Substitutions in an antibody Fv against the ATP synthase epsilon chain

The surface covered by this antibody Fv lay on the ATP synthase epsilon chain from Eubacteriales, across several β-strands and their adjoining loops. It offered valine, isoleucine, leucine and phenylalanine side chains, along with charged residues, most of them acidic. All structures and changes in binding described here were predicted by computation, and none was observed experimentally.

Target sequence: MATFHLKIIAYDKIFYDDEAVSIVLPAVDGEIQIMANHEEYVIALKEGEVRITTPDGKMIPAVCGSGFVEVSSDNQVEVLVDTIERPEEIDVRRAREAKERVEERMRQHQSKMEYHRNAASLARAMARLKEANKYRH

Starting design: VH: QVQLVQSGGGVVQPGRSLKLSCLASGYNFNAHLMNWVKQRPGRGLEWIGRILPRDGEIHYNQDFKDRFTISRDKSKNTLYLQMNSLRPEDTAVYYCARQKLFTLYDWGQGTLVTVSS VL: DIQMTQSPSTLSASVGDRVTITCKASENIIDRLSWYQQKPGKAPKLLIYGTSNLQTGVPSRFSGSGSGTDFTLTISSLQPDDFATYYCGQDSFRSSTFGQGTKVEVK

Structure prediction before any mutation:
């Protein structure tokens, strides 16, 4: 299958910089699929799912924020988005943010009832972090 | 050959409005990001904002968002900058530019706007 | 917003000199740095994109280097046509910003 060079940049990191067979992106008016092509264009992206198909047939899933994609006549595709994360990274981040919110409530001020509720919430957040970390590899 | 031909400048009094035009040719206007850039006399370049003409997605420099509006006419291959409530510090040359390879690749010739009483 | 700081603001040089202009970004921009040349009364002209790629028609005496936050434009042997003002610029997804410019003038 024909390949193109795909570069995906989030705000301050390179997420992908290699050959690809296709990429599915969340355009503002629906999902689009980009494959090797000689046309030049730019498309605006919204938050949504990203799927990269590599030359060896593997699929890399991700979730991106807003941005745009530029397809060049030189068989290159460049994606610039505010954020991009693999699904497992999202689960870990969400669990950490939930833990931080509970810890902040516990530090400020709380009744006896609120303390028990927050402690249970923290235990759940910690369990989710432990579970998410099992699958990072 | 890509050409960006600008028009619509002039001398205006403070508090008035002005609409600048940038006529594009030599490429698919609807498929490339277009930008406006301000340059005050003897000063550097200041980005105003950008639009993707195909769908109208716009991003603004916060310093300009209140008074300046970017728009386009897809059928006329024309980019616009609407400037309202003009002040003396808006006296500048205004450039349109086509973005390619994440870069302001092609530039118009510039349009002088002078705001004075 | 990402702030771009150029130095020097003004540079006096002679034909044949090696000229170096630096640009510092307030945040990591990886390699998304462009250099522009502007002569009086003219629009800016793209010289270099992506830190080190010369635009078509730009003489090979121009080169760019750097990564992350620190970038350099070099003119290996200044020519009469190179007396101008130079700007660095970055283009993120939400915004673009420019350095304040470096004027290269005759010593």
């Amino acid at each position: 299958m024909a390949t193109f060079h795909l570069k995906i940049i989030a705000y301050d990191k390179i997420f992908y910089d290699d050959e690809a067979v296709s990429i599915v992106l969340p355009a503002v008016d629906g999902e689009i699929q980009i494959m090797a092509n000689h046309e030049e264009y730019v498309i605006a992206l919204k938050e949504g799912e990203v799927r990269i198909t590599t030359p060896d047939g593997k699929m890399i899933p991700a979730v991106c924020g807003s941005g745009f994609v530029e397809v060049s006549s030189d068989n290159q595709v460049e994606v610039l988005v505010d954020t991009i994360e693999r699904p497992e990274e999202i689960d870990v981040r969400r669990a950490r943010e939930a833990k931080e919110r509970v810890e902040e409530r516990m530090r400020q001020h709380q009744s006896k009832m609120e303390y028990h509720r927050n402690a249970a919430s923290l235990a759940r957040a910690m369990a989710r972090l432990k579970e998410a970390n099992k699958y990072r590899h | 050959q890509v050409q960006l031909v600008q028009s619509g400048g002039g001398v205006v009094q403070p508090g008035r409005s002005l609409k600048l035009s940038c006529l594009a040719s030599g490429y698919n206007f609807n498929a490339h990001l277009m930008n406006w850039v301000k340059q005050r006399p003897g000063r550097g370049l200041e980005w105003i904002g950008r639009i993707l003409p195909r769908d109208g997605e716009i991003h603004y420099n916060q310093d300009f968002k209140d008074r300046f509006t970017i728009s386009r006419d897809k059928s006329k291959n024309t980019l616009y900058l609407q400037m309202n409530s003009l002040r003396p510090e808006d006296t500048a040359v205004y450039y349109c530019a086509r973005q390619k390879l994440f870069t302001l690749y092609d530039w118009g010739q510039g349009t002088l706007v002078t705001v004075s009483s | 917003d990402i702030q771009m700081t150029q130095s020097p603001s003004t540079l006096s040089a002679s034909v044949g000199d090696r000229v170096t202009i630096t640009c510092k970004a307030s945040e990591n921009i990886i390699d998304r740095l462009s250099w522009y040349q502007q002569k009086p009364g003219k629009a800016p002209k793209l010289l270099i994109y992506g830190t080190s790629n010369l635009q078509t028609g730009v003489p090979s005496r121009f080169s760019g280097s750097g990564s992350g936050t620190d970038f350099t434009l070099t003119i290996s042997s200044l020519q009469p046509d190179d007396f101008a003002t130079y700007y660095c610029g970055q283009d993120s997804f939400r915004s673009s910003t420019f350095g304040q410019g470096t004027k290269v003038e005759v010593k």

Numbering is sequential along each chain and follows no antibody scheme. Binder residues are marked VH or VL, and unmarked residues belong to the target.

At the start, VH L33 and VH L52 together covered V42, I43, A44 and F68, while VH F102 lay against F68, E78 and L80. The light chain covered residues from K7 to I14, with VL F93 reaching across to S66, G67, L80 and D82.

1. VH L52→K was predicted to impair binding severely. The leucine, in CDR-H2, had rested on V42, I43 and A44, and with lysine the complex could not be modelled reliably. A charged amine is costly to bury among nonpolar side chains, which probably accounted for the loss. The starting design was kept.

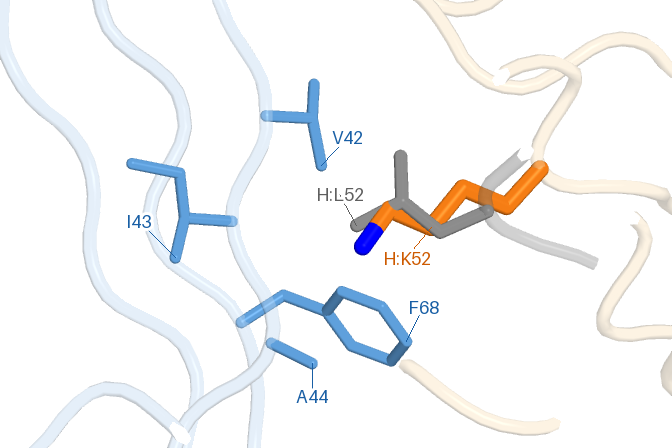
VH L52→K beside V42, I43, A44 and F68, with the old side chain in gray, the new one in orange and target residues in blue. The close-ups each come from a single predicted structure, whose polar contacts are dashed; the description keeps to bonds found in a majority of the models.

2. With VL R32→E, predicted binding was much weaker. This CDR-L1 arginine had lain against I9 and L80, but the candidate had no dependable binding orientation. Glutamate is shorter and brings negative charge toward an already acidic surface, and either property could have mattered. Arginine was retained.

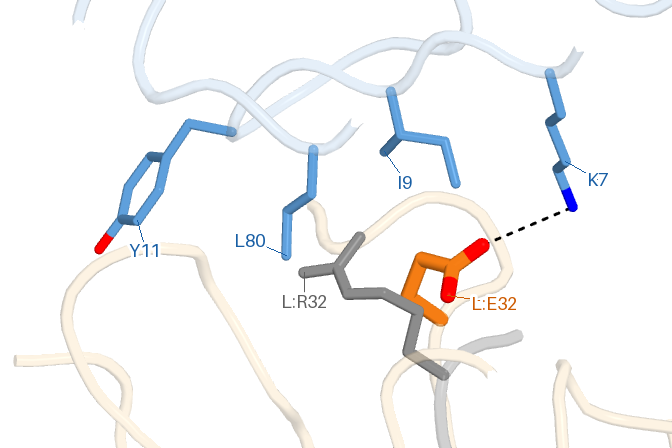
VL R32→E with K7, I9, Y11 and L80 of the target.

3. VH L33→Q was predicted to be highly damaging. The CDR-H1 leucine had bridged V42 and F68, whereas the glutamine candidate could not be placed with confidence. The two side chains are similar in size, so the likely fault was a polar amide in a hydrophobic contact. The substitution was discarded.

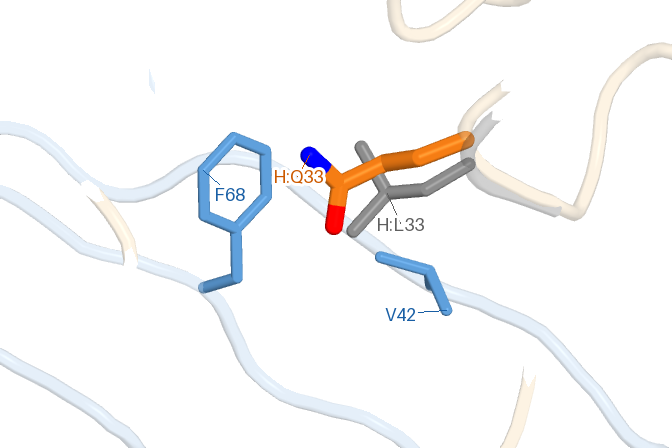
VH L33→Q next to V42 and F68.

4. The predicted effect of VL E27→Q / VL I30→R / VL R94→M was strongly negative. In CDR-L1, VL E27 had hydrogen-bonded to Y11 and VL I30 had lain along D12, K13 and I14, while VL R94 in CDR-L3 had formed a salt bridge with D82. No trustworthy structure emerged to show the new contacts. Methionine cannot form that salt bridge, and arginine near K13 might have been repelled, but the effects could not be separated. The starting design remained the best so far.

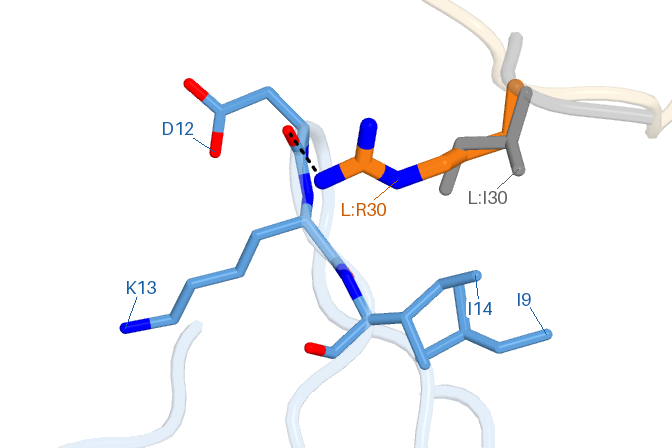
VL I30→R with I9, D12, K13 and I14.

5. VH H32→K was predicted to improve binding. The CDR-H1 histidine had simply rested against E40, whereas lysine formed salt bridges with both E40 and E70. Its length and dependable positive charge appeared to suit this acidic pair, although VH E57 lost its contact with A44. This candidate became the best design so far.

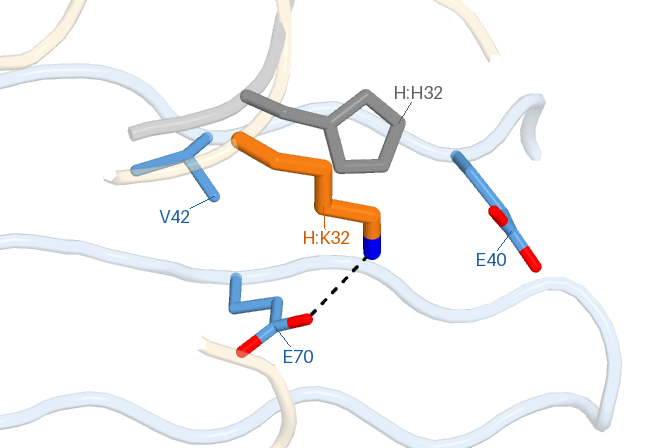
VH H32→K near E40, V42 and E70.

6. The candidate carrying VH L52→Y / VH H59→Y / VH F102→V was predicted to bind worse. At VH 52, tyrosine kept leucine's contact with F68 but exchanged the packing against V42 and I43 for a hydrogen bond to the V42 backbone. VH H59, also in CDR-H2, had touched F68, and its replacement found no lasting partner. In CDR-H3, valine only grazed E78 and L80, which phenylalanine had covered. Neighboring VH L101 gained contacts with E70, V79 and L80, apparently too little to offset the lost packing. No single substitution could be blamed, and all three were dropped.

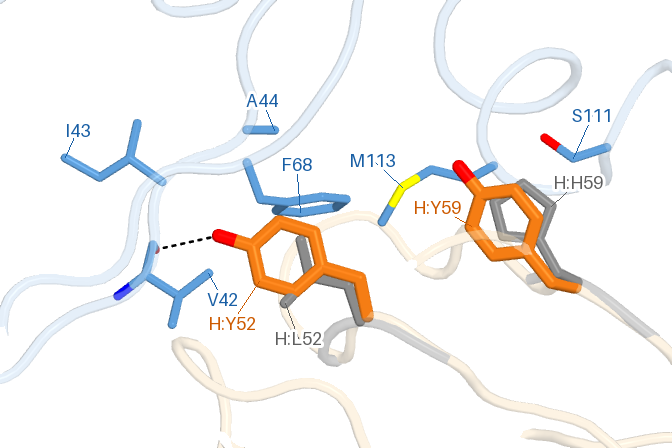
VH L52→Y / VH H59→Y, with the old binder superimposed on the new pose, beside target residues including V42, I43, A44 and F68.

7. Predicted binding was weaker after VH K100→A. Both side chains at this CDR-H3 position made only marginal contact with E70, so the contacts did not explain the result. Lysine may have supplied longer-range attraction to the acidic surface or helped to shape the loop. It stayed in the design.

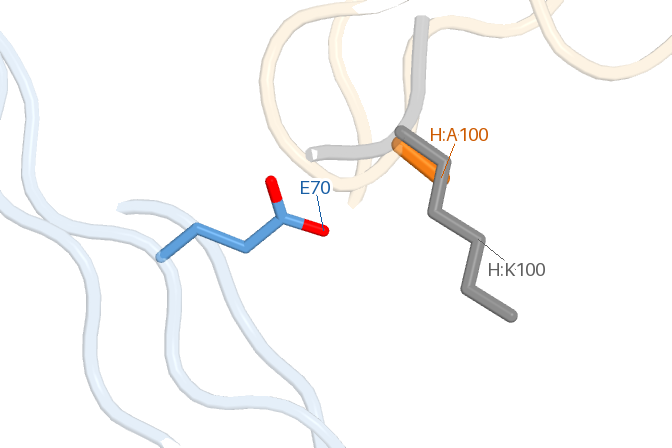
VH K100→A and the target's E70.

8. VH L52→I / VH F102→I was predicted to be advantageous. At VH 52, contacts with V42, I43 and F68 gave way to contacts with V42 and A44. At VH 102, isoleucine merely brushed L80, where phenylalanine had pressed against E78 and L80. CDR-H1 also adjusted: the backbone hydrogen bond with V42 passed from VH A31 to VH N30, VH A31 moved from Y41 to E40, and VH K32 settled against E70. VH H59 lost its contact with F68. The gain may have come from this overall change in fit, and neither substitution could be credited alone. Both were carried forward.

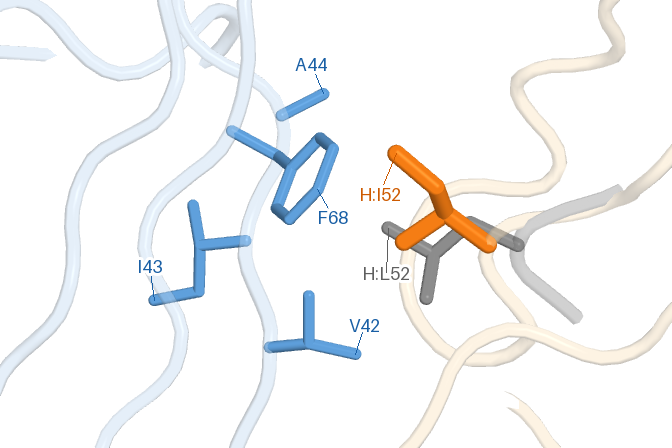
VH L52→I alongside V42, I43, A44 and F68.

9. VL F93→N was predicted to be tolerated, with essentially no change in binding. The CDR-L3 phenylalanine had lain against Y11, S66, G67 and D82. Asparagine still touched G67 and D82 and made hydrogen bonds to D82 and the S66 backbone, while VL R94 regained its salt bridge with D82. These polar interactions seemed to compensate for the missing ring. With no net gain, the best design so far kept phenylalanine.

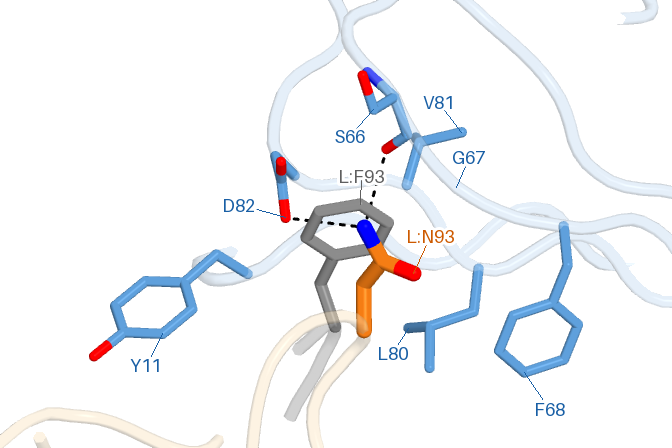
VL F93→N among target residues including Y11, S66, G67 and D82.

10. For VL R32→I, the predicted effect was negative. In the best design so far, this arginine donated a hydrogen bond to the backbone of Y11. Isoleucine, whose side chain cannot do so, leaned on I9 instead. Elsewhere, VL F93 reached F68 and VL R94 paired with D82, but VH N30 lost its backbone bond with V42. Together with the glutamate in candidate 2, this suggested that the position favored a long, positively charged hydrogen-bond donor. Arginine was again retained.

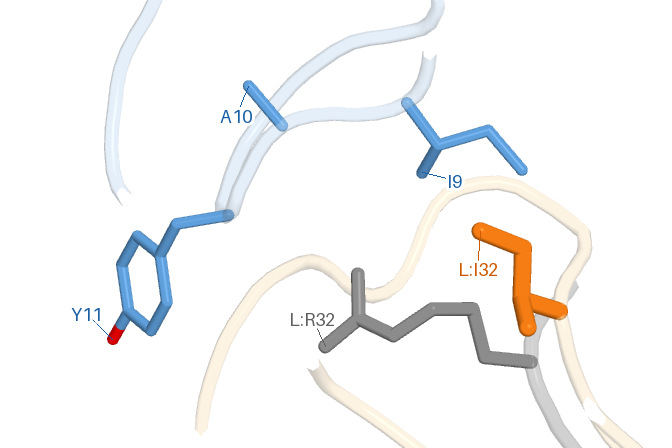
VL R32→I next to I9, A10 and Y11.

11. With VH L101→F, predicted binding was stronger. The CDR-H3 leucine had made a backbone hydrogen bond to E70 and packed only against E78. Phenylalanine preserved both interactions and extended to I9, F68, V79 and L80, and the salt bridge between VL R94 and D82 returned. The broad ring probably covered a hydrophobic patch on the strands more completely than leucine could. This candidate became the best design so far.

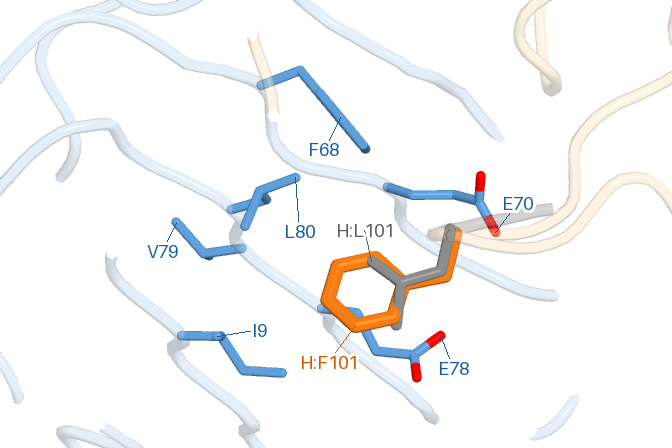
VH L101→F with I9, F68, E70, E78, V79 and L80.

12. VH A31→M / VH R54→I / VH F101→R was predicted to impair binding greatly. In CDR-H1, methionine traded alanine's contact with E40 for one with Y41 and a backbone hydrogen bond with V42. In CDR-H2, isoleucine touched I43 as arginine had. At VH 101, arginine kept the backbone bond to E70 and formed a salt bridge with D74, but all the ring's packing disappeared. VH K32 gained a salt bridge with E40 while losing its packing against E70, and VH N30 and VH L33 lost their interactions with V42. Uncovering the hydrophobic patch was a plausible cause, although it was not isolated. None of the substitutions was kept.

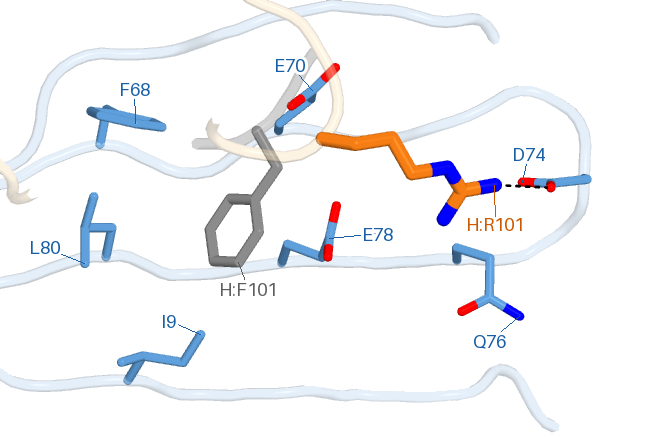
VH F101→R amid target residues including I9, F68, E70, D74, E78 and L80.

13. The candidate with VH N30→L / VH D55→F / VL D91→N was predicted to bind better. At VH 55 in CDR-H2, a hydrogen bond to the A44 backbone was replaced by a ring lying against V28, D29 and I43. At VH 30 in CDR-H1, the backbone bond with V42 was lost and leucine only skimmed Y41 and V42, although VH A31 gained a contact with Y41. VL 91, in CDR-L3, scarcely reached L80 before or after. The new aromatic packing and the removal of two negative charges near an acidic target could both have helped, but their shares were unknown. All three substitutions entered the best design so far.

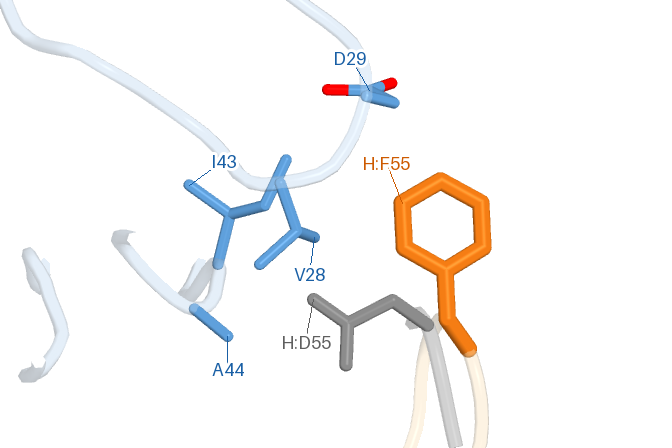
VH D55→F beside V28, D29, I43 and A44.

14. VH F101→L / VL I30→N was predicted to be severely damaging. Leucine held on to F68, E78 and the backbone bond to E70, but gave up I9, V79 and L80. Asparagine at VL 30 made only glancing contact with Y11, K13 and I14, where isoleucine had lain along D12, K13 and I14. Candidate 11 had already favored phenylalanine over leucine, and the larger difference here suggested an added cost from the light-chain substitution. Both were rejected.

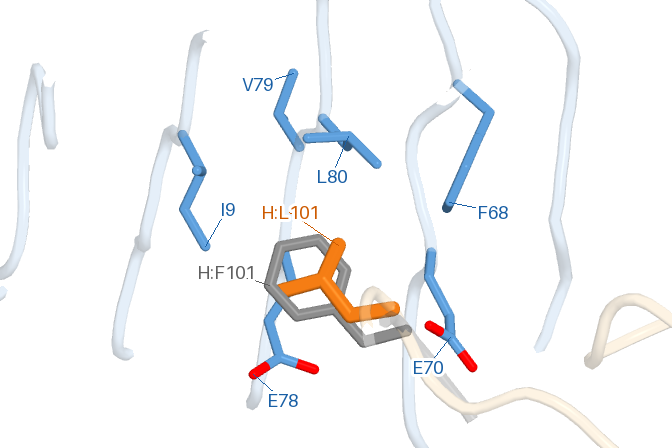
VH F101→L with I9, F68, E70, E78, V79 and L80.

15. VL F93→M left predicted binding about the same. Methionine kept phenylalanine's contacts with S66, G67 and L80 and lost the one with F68. As with asparagine in candidate 9, the aromatic ring appeared dispensable when another side chain could still meet the surface around S66 and G67. The substitution was not carried forward.

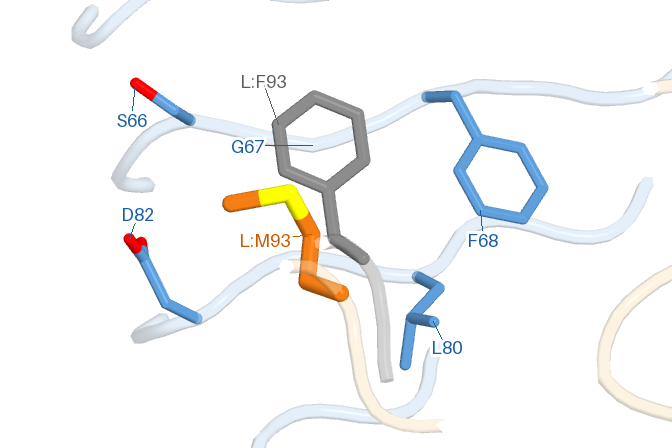
VL F93→M near S66, G67, F68, L80 and D82.

Candidate 13 was the best design overall. It was predicted to bind far better than the starting design, and its interface was modelled with confidence. It carried VH N30→L / VH H32→K / VH L52→I / VH D55→F / VH L101→F / VH F102→I / VL D91→N.

Final design: VH: QVQLVQSGGGVVQPGRSLKLSCLASGYNFLAKLMNWVKQRPGRGLEWIGRIIPRFGEIHYNQDFKDRFTISRDKSKNTLYLQMNSLRPEDTAVYYCARQKFITLYDWGQGTLVTVSS VL: DIQMTQSPSTLSASVGDRVTITCKASENIIDRLSWYQQKPGKAPKLLIYGTSNLQTGVPSRFSGSGSGTDFTLTISSLQPDDFATYYCGQNSFRSSTFGQGTKVEVK

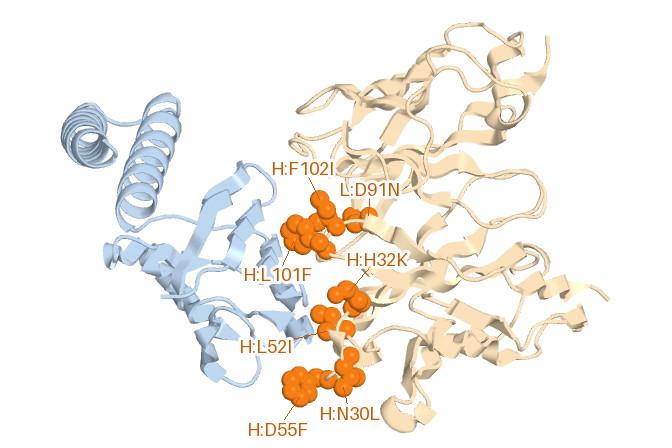
The whole final complex, with the target in pale blue, the binder in pale orange and the side chains that differ from the start as orange spheres.

Against this target, the predictions favored a hydrophobic center bordered by positive charges. Phenylalanine at VH 101 covered I9, F68, E78, V79 and L80 while its backbone bonded to E70. Aliphatic side chains, leucine at VH 33 and leucine or isoleucine at VH 52, suited the surface around V42. Phenylalanine at VH 55 and isoleucine at VL 30 extended the packing, although both were tested only in combination with other substitutions. Among charged residues, the predictions favored lysine at VH 32 near E40 and E70, lysine at VH 100, and arginine at VL 32, which bonded to the backbone of A10 and Y11. VL R94 supplied a further salt bridge with D82, while VL 93 accepted phenylalanine, methionine or asparagine. The predictions argued against charged or small polar side chains at the hydrophobic positions VH 33, VH 52, VH 101 and VL 30, against losing the ring at VH 101, and against removing the positive charge at VL 32 or VH 100.